Scientist: Which surface of the target does the binder cover? The target is a bacterial methylated-DNA--[protein]-cysteine S-methyltransferase, and the binder is a 63-residue minibinder.

Target sequence: MAGPDKAAAGRGDRLGARNRAAHGRAHSAGGWSNEWDGRVRDTLEVAAASVTTELGPVWILATSAGLRGLGLGEREAPSAREARALGIRYVQRPRWTDPTRRSLEDYFAGREPALDVKLDLAEGSPFERRVWDVTRRVKYGTVVSYGTLAARIGVPGGARAVGNALGKNPVPIVVPCHRVIHGDKSIGGFSSGLKWKRFLLELERGQLELGWERGREKGSRIA

Starting binder: MSNLEKIEKLEGSPVRQGVVVFEMFEEMSLEEIEKAIAEIKNPEKKKIAEKVFEGRKKVKAEE

Predicted starting complex, target first:
């Protein structure tokens, strides 16, 4: 996890999956080389859509198998030329993106959405997918530490490895890696930048203030 | 930070990394790209860069 993993050292530092694709790539349905090594996946059909937010677009990339990518920011979806160079064919398939788009519209409106859309995470290694599966269970409006998540995954002491896997998360928000922070409660890293991480955390923690809300917090707020 | 250092430190999904590499390569000559790829140490990053370079050549050939 680029930024997030380096953030273990003070948030926002290093460094990337150095995991050798060789060791699991051909066998575990995951890994970069299996994705683009000339099999059925030489050209991947992808539908794209977006949701507008205060921080820019959120791009939705989906295949027939499900949601494949979310990009936070203007430059997070490939252009048509970039897509062709990457072996991606953009197709018009609203049914592939609509469930995610609708859920994200609710999310950015401040509602807790049902982000139970089907995922297509074939690019991930078995370990990475396990991290993402467990991370998906971290509840809206809460946070956990990297160490706590590592223990939940069954690798206590593996916070760095967990952070690396989270840095590769193809579908932020739906797999809520923004909810994973350091044990000392510092924010940690985020592949799309800390501005996005802070925004998502703030959105979940009480951006819904009713007219009564300020009175409620003044009169009964504990902290 | 050099282009090589930027590639070695890429984050995000393979597709996201591929986009960043493609954009870097648009600023470089074919000779510069080949040299940069030869110097990449991380095997995963090297594969991404090689695939992007190959794809770029195919796109140009289709013009």
């Amino acid at each position: 996890m680029a930024g997030p993993d380096k953030a273990a050292a003070g948030r926002g530092d290093r460094l990337g999956a150095r995991n050798r694709a060789a060791h699991g790539r051909a066998h575990s349905a995951g890994g970069w080389s299996n994705e683009w090594d000339g099999r059925v996946r030489d050209t991947l059909e992808v539908a794209a859509a977006s949701v507008t937010t205060e921080l820019g677009p959120v791009w939705i990339l989906a295949t027939s198998a499900g949601l494949r990518g979310l990009g936070l920011g203007e430059r997070e979806a490939p252009s048509a030329r970039e897509a062709r160079a990457l072996g991606i064919r953009y197709v018009q398939r609203p049914r592939w993106t609509d469930p995610t788009r609708r859920s994200l519209e609710d999310y950015f409106a401040g509602r807790e959405p049902a982000l139970d859309v089907k995922l297509d995470l074939a690019e991930g290694s078995p370990f990475e997918r396990r991290v993402w599966d467990v991370t998906r269970r971290v509840k809206y409006g809460t946070v956990v530490s990297y160490g706590t998540l590592a223990a939940r995954i069954g690798v206590p002491g593996g916070a760095r490895a967990v952070g690396n896997a989270l840095g590769k998360n193809p579908v932020p928000i739906v797999v809520p890696c923004h909810r994973v922070i350091h044990g000392d409660k510092s924010i940690g890293g985020f592949s799309s930048g800390l501005k996005w991480k802070r925004f998502l955390l703030e959105l979940e923690r009480g951006q819904l203030e009713l007219g009564w809300e300020r009175g409620r917090e003044k009169g009964s707020r504990i902290a | 930070m050099s282009n090589l250092e930027k590639i070695e430190k890429l984050e995000g999904s393979p597709v996201r990394q591929g986009v960043v590499v493609f954009e870097m390569f648009e600023e470089m000559s074919l000779e510069e790209i080949e040299k940069a790829i030869a110097e990449i140490k991380n095997p995963e990053k090297k594969k991404i860069a090689e695939k992007v370079f190959e794809g770029r050549k195919k796109v140009k050939a289709e013009e």

Colleague: It covers a helical stretch carrying the target's Arg81, Glu82, Arg84 and Ala85, nearby Pro78, and a second patch around Gly167, Lys168 and Pro170. The binder faces these mainly with its second and fourth helices. Every structure and binding outcome here is a computed prediction, and none is measured.

Scientist: What happens when the binder has asparagine 3 to phenylalanine and glycine 55 to asparagine?

Colleague: That mutant is predicted to bind far worse than the start, our running best, and has no reliable placement on the target. Binder Asn3, in the first helix, has no lasting contact to lose, while Gly55, in the fourth, grazes target Ala85. This pair alone cannot say which edit matters.

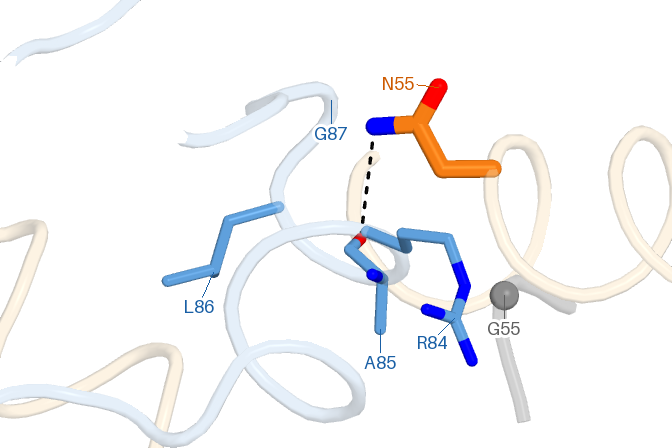
Glycine 55 to asparagine near target Arg84, Ala85 and Leu86, with the old residue gray, the new one orange and the target's residues blue. Throughout, dashed lines are the polar contacts of just the one model drawn; only those that persist from model to model count as bonds in the text.

Scientist: And glycine 55 to asparagine by itself?

Colleague: It too is predicted to bind far worse, so this edit suffices to unsettle the complex. Glycine has no side chain, and adding one beside target Ala85 may be hard to accommodate in this pose.

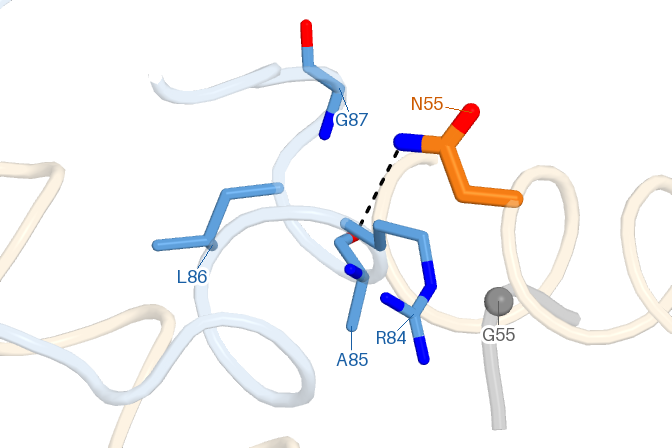
Glycine 55 to asparagine, with target Arg84, Ala85, Leu86 and Gly87.

Scientist: How about glutamate 11 to methionine with glutamate 26 to glutamine?

Colleague: The pair is predicted to bind far worse, with no dependable pose. Binder Glu11, in a loop, only brushes target Gly167 and Ser191, whereas Glu26, in the second helix, forms a salt bridge with target Arg81. Neutral glutamine cannot keep that charge pairing, a plausible but unisolated cause.

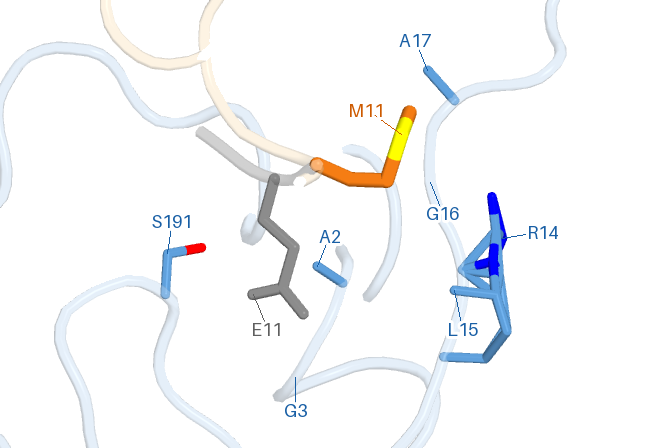
Glutamate 11 to methionine, overlaid on the earlier pose, near target Arg14, Leu15 and Ser191.

Scientist: What of valine 15 to asparagine plus valine 59 to alanine?

Colleague: Predicted binding is far worse, and the placement becomes uncertain. Binder Val15, in the second helix, lightly meets target Trp32, Pro78, Leu86 and Glu123. Val59, in the fourth, rests against target Arg81, Arg84 and Ala85. One edit adds polarity and the other trims a side chain, so either could cost nonpolar contact.

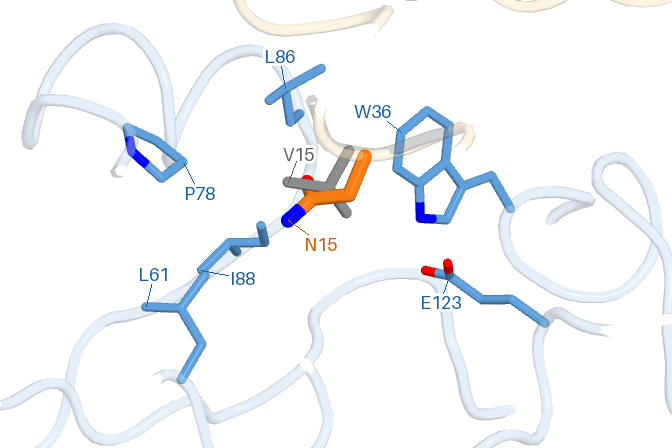
Valine 15 to asparagine, overlaid on the earlier pose, near target Leu61, Pro78 and Leu86.

Scientist: Suppose we take arginine 16 to glutamate and lysine 51 to valine.

Colleague: This mutant is predicted to bind far worse and finds no clear pose. Binder Arg16, in the second helix, makes a salt bridge with target Glu76, which a glutamate might repel. But Lys51, in the fourth helix, skims target Trp32 and Ala85, and its edit may also contribute.

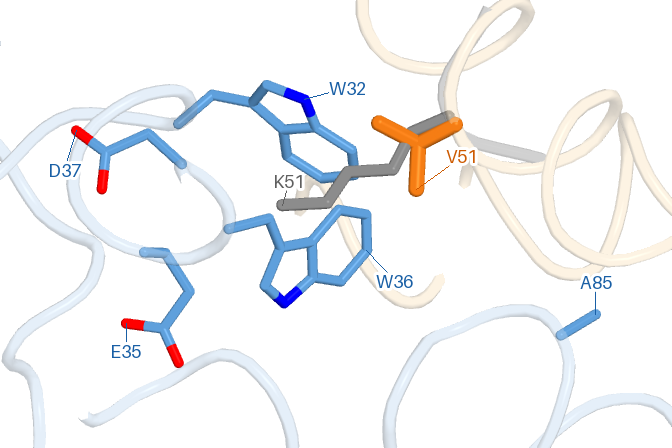
Lysine 51 to valine, overlaid on the earlier pose, near target Trp32, Trp36 and Ala85.

Scientist: What about arginine 16 to histidine with arginine 56 to isoleucine?

Colleague: It is predicted to bind about as well, so the start remains the running best. The pose moves, and binder His16 lies against target Arg75 and hydrogen-bonds to it, replacing the Glu76 salt bridge. That bridge therefore looks dispensable. Binder position 56, in the fourth helix, grazes target Ala85 before and after.

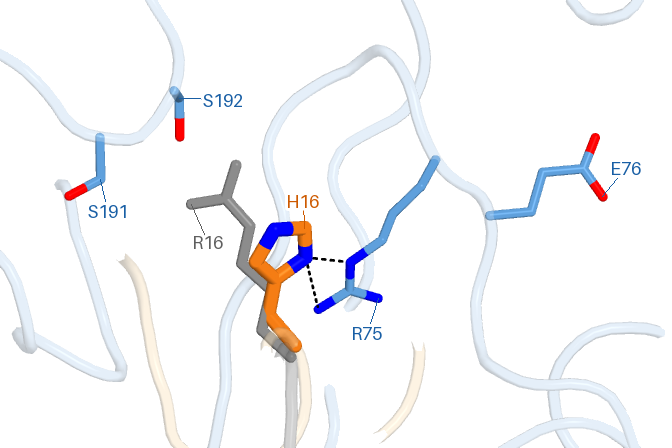
Arginine 16 to histidine, with target Arg75, Glu76 and Ser191.

Scientist: How does glycine 55 to methionine fare?

Colleague: It is predicted to bind far worse, without a trustworthy pose. A long nonpolar side chain does no better beside target Ala85 than asparagine, which suggests this arrangement leaves little room there.

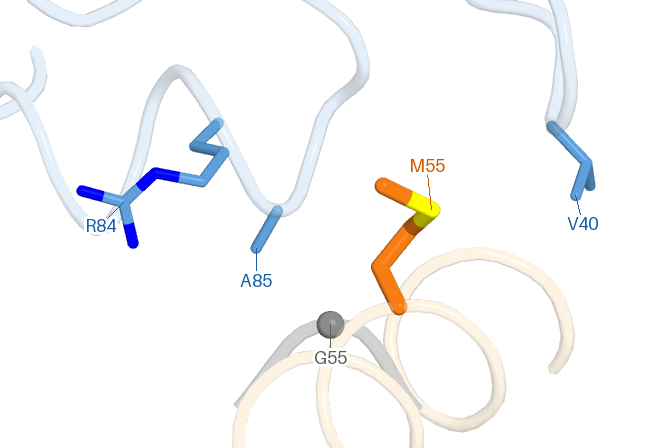
Glycine 55 to methionine, with target Val40, Arg84 and Ala85.

Scientist: And glutamate 23 to methionine?

Colleague: Far worse binding is predicted, with no settled placement. Binder Glu23, in the second helix, sits near target Glu82, so removing its charge might be expected to relieve repulsion. The starting contacts don't explain the loss.

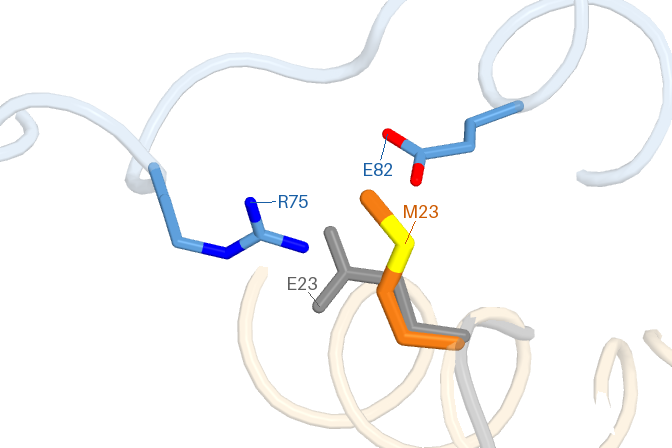
Glutamate 23 to methionine, overlaid on the earlier pose, with target Arg75 and Glu82.

Scientist: What does asparagine 42 to glutamate do?

Colleague: Predicted binding is essentially unchanged, and the edit is not kept. Neither side chain at this binder loop position makes lasting contact with the target, so the added charge presumably has little to act on.

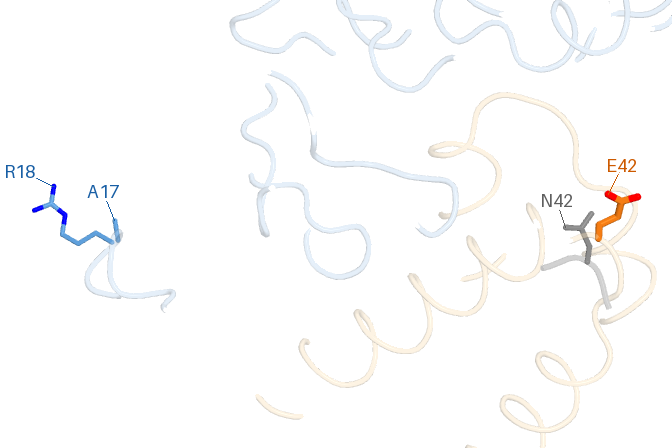
Asparagine 42 to glutamate, with target Ala17 and Arg18.

Scientist: And valine 15 to isoleucine?

Colleague: This mutant is predicted to bind better and becomes the running best. Binder Ile15 still lightly touches target Pro78 and Leu86, and now reaches Leu61 while leaving Trp32 and Glu123. The extra carbon may suit this nonpolar patch, though the pose also shifts. Binder Arg16 loses its bridge to target Glu76 and hydrogen-bonds to the backbone of Ser191. In this design, binder Glu23 pairs with target Arg75, and binder Glu63 with target Arg81.

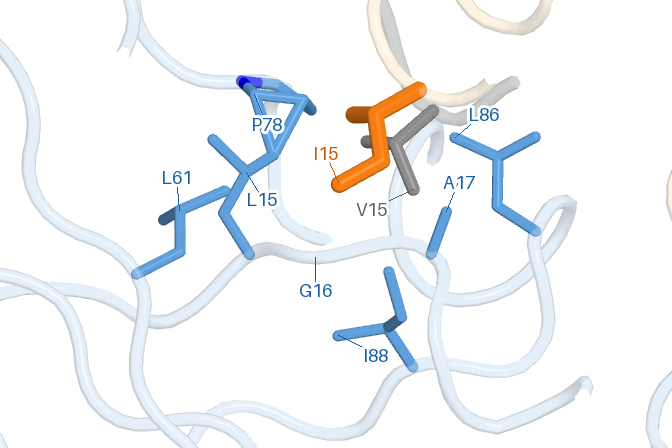
Valine 15 to isoleucine, with target Leu61, Pro78, Leu86 and Ile88.

Scientist: On that background, what about glycine 55 to aspartate with glutamate 62 to aspartate?

Colleague: It is predicted to bind about the same, so neither edit is carried forward. Binder Asp55 forms a salt bridge with target Arg84 and nestles against Ala85, while the shorter Asp62 loses a faint touch on Arg84. As the pose shifts, binder Val19 gains contact with target Glu82, but binder Val59 leaves target Arg81, Arg84 and Ala85. Gains and losses may cancel. So position 55 can take a side chain, perhaps thanks to the charge pairing or the changed background.

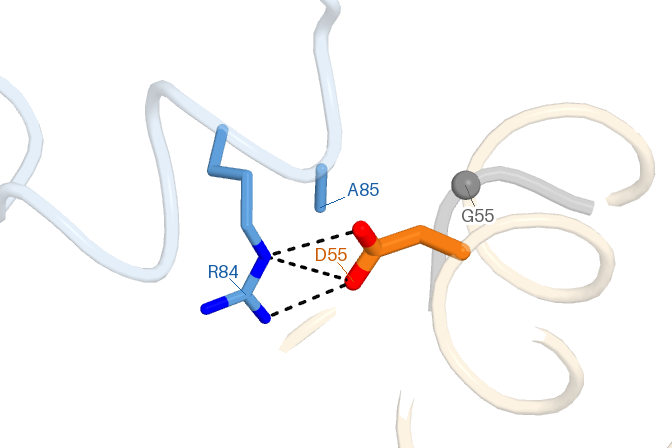
Glycine 55 to aspartate, with target Arg84 and Ala85.

Scientist: What happens with glutamate 26 to proline and glutamate 63 to arginine?

Colleague: The mutant is predicted to bind far worse than the running best and cannot be placed reliably. Both binder glutamates form salt bridges with target Arg81. Proline removes one and may distort the second helix, while arginine at the binder's end brings a like charge. Their effects can't be separated.

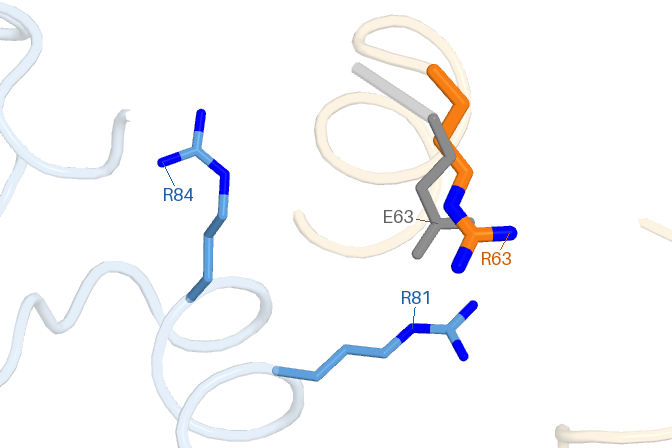
Glutamate 63 to arginine, with target Arg81 and Arg84.

Scientist: How about glutamate 23 to tyrosine?

Colleague: That is predicted to bind far worse, leaving no convincing pose. Tyrosine cannot keep binder Glu23's salt bridge with target Arg75. Since methionine also fares badly, the acid itself may matter, despite nearby target Glu82.

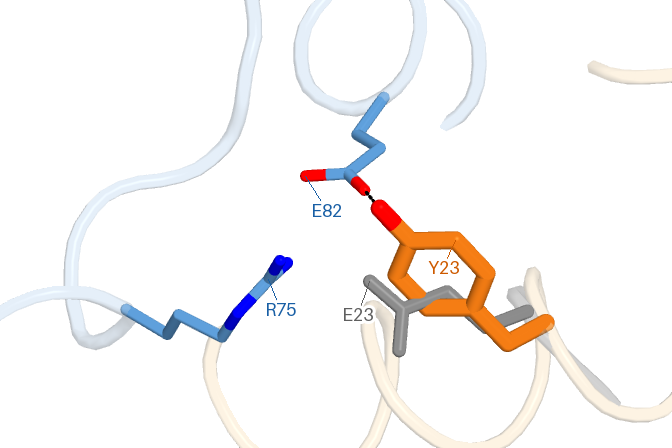
Glutamate 23 to tyrosine, with target Arg75 and Glu82.

Scientist: And lysine 60 to arginine?

Colleague: Little changes in predicted binding, and the running best stands. Both side chains, in the binder's fourth helix, put a positive charge near target Arg81, so any repulsion probably persists.

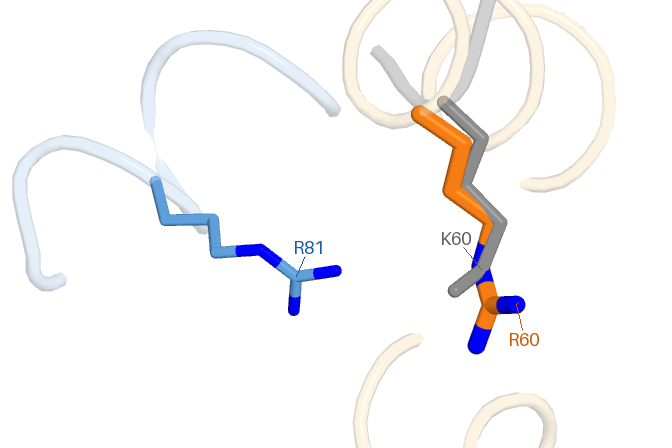
Lysine 60 to arginine, with target Arg81.

Scientist: What about arginine 16 to leucine together with valine 52 to methionine?

Colleague: The pair is predicted to bind better, and both edits join Ile15 in the new running best. Binder Leu16 gives up the hydrogen bond to target Ser191 and settles against Trp59. In the fourth helix, binder Val52 only brushes target Leu86, whereas the longer Met52 sits against both Ala85 and Leu86. Each plausibly buries more nonpolar surface, but neither can be credited alone.

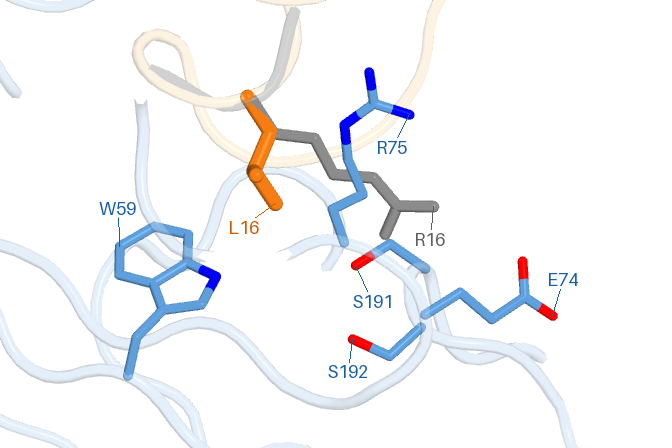
Arginine 16 to leucine, with target Trp59, Arg75 and Ser191.

Scientist: From there, what does glycine 12 to threonine do?

Colleague: It is predicted to bind worse and is dropped. Binder Thr12 skims target Gly167, Lys168 and Ser191 just as glycine does, and binder Leu16 even gains contact with target Arg75. The contacts don't account for the decline, though this loop may prefer glycine's flexibility.

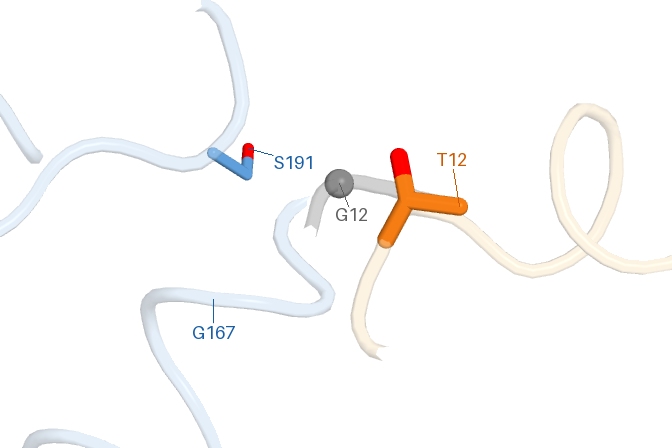
Glycine 12 to threonine, with target Gly167 and Ser191.

Scientist: And isoleucine 15 to alanine?

Colleague: Binding is predicted to be far worse, with no firm placement. In the running best, binder Ile15 lightly touches target Trp59, Leu61, Arg68, Pro78 and Leu86. Alanine probably leaves a gap there, suggesting that light contacts can matter collectively.

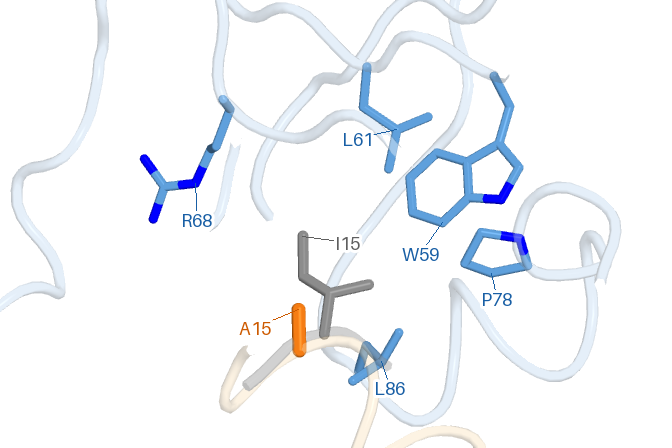
Isoleucine 15 to alanine, overlaid on the earlier pose, with target Trp59, Leu61, Arg68, Pro78 and Leu86.

Scientist: What of glycine 12 to glutamate with glutamate 23 to isoleucine?

Colleague: This mutant is predicted to bind far worse, and its pose is unresolved. Binder position 12 gains a charged side chain where glycine skims target Gly167, Lys168 and Ser191, and Ile23 cannot pair with target Arg75. Single edits at each position also hurt, so either could be responsible.

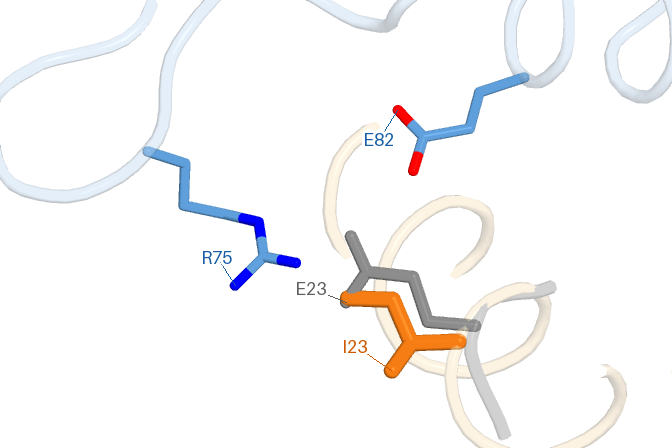
Glutamate 23 to isoleucine, overlaid on the earlier pose, with target Arg75 and Glu82.

Scientist: Which design comes out best overall?

Colleague: The one with valine 15 to isoleucine, arginine 16 to leucine and valine 52 to methionine. It is predicted to bind far better than the start, with a confidently modelled interface.

Final binder: MSNLEKIEKLEGSPILQGVVVFEMFEEMSLEEIEKAIAEIKNPEKKKIAEKMFEGRKKVKAEE

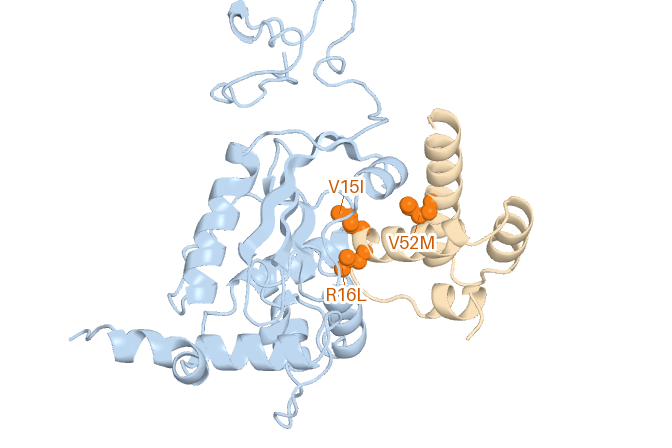
The whole final complex, with the target pale blue, the binder pale orange and the side chains that differ from the start as orange spheres.

Scientist: So what does this target want from a binder?

Colleague: The predictions favor nonpolar contacts flanked by acids. Binder position 15 does best with isoleucine, facing target Leu61, Pro78 and Leu86. Leu16 against target Trp59 and Met52 against target Ala85 and Leu86 are favored as a pair. Binder Val19, Phe22, Lys51 and Val59 also cover the stretch from target Pro78 to Leu86, and binder Ser13 meets target Pro170.

Among the binder's acids, Glu23 pairs with target Arg75, Glu26 and Glu63 with Arg81, Glu62 with Arg84, and Glu44 with Lys168. Only Glu23 has its importance supported by single edits.

The predictions disfavor shrinking binder position 15, replacing Glu23 with methionine or tyrosine, and giving up Gly12. They also argue against asparagine or methionine at position 55, where aspartate is tolerated in one shifted pose and glycine remains the safer choice.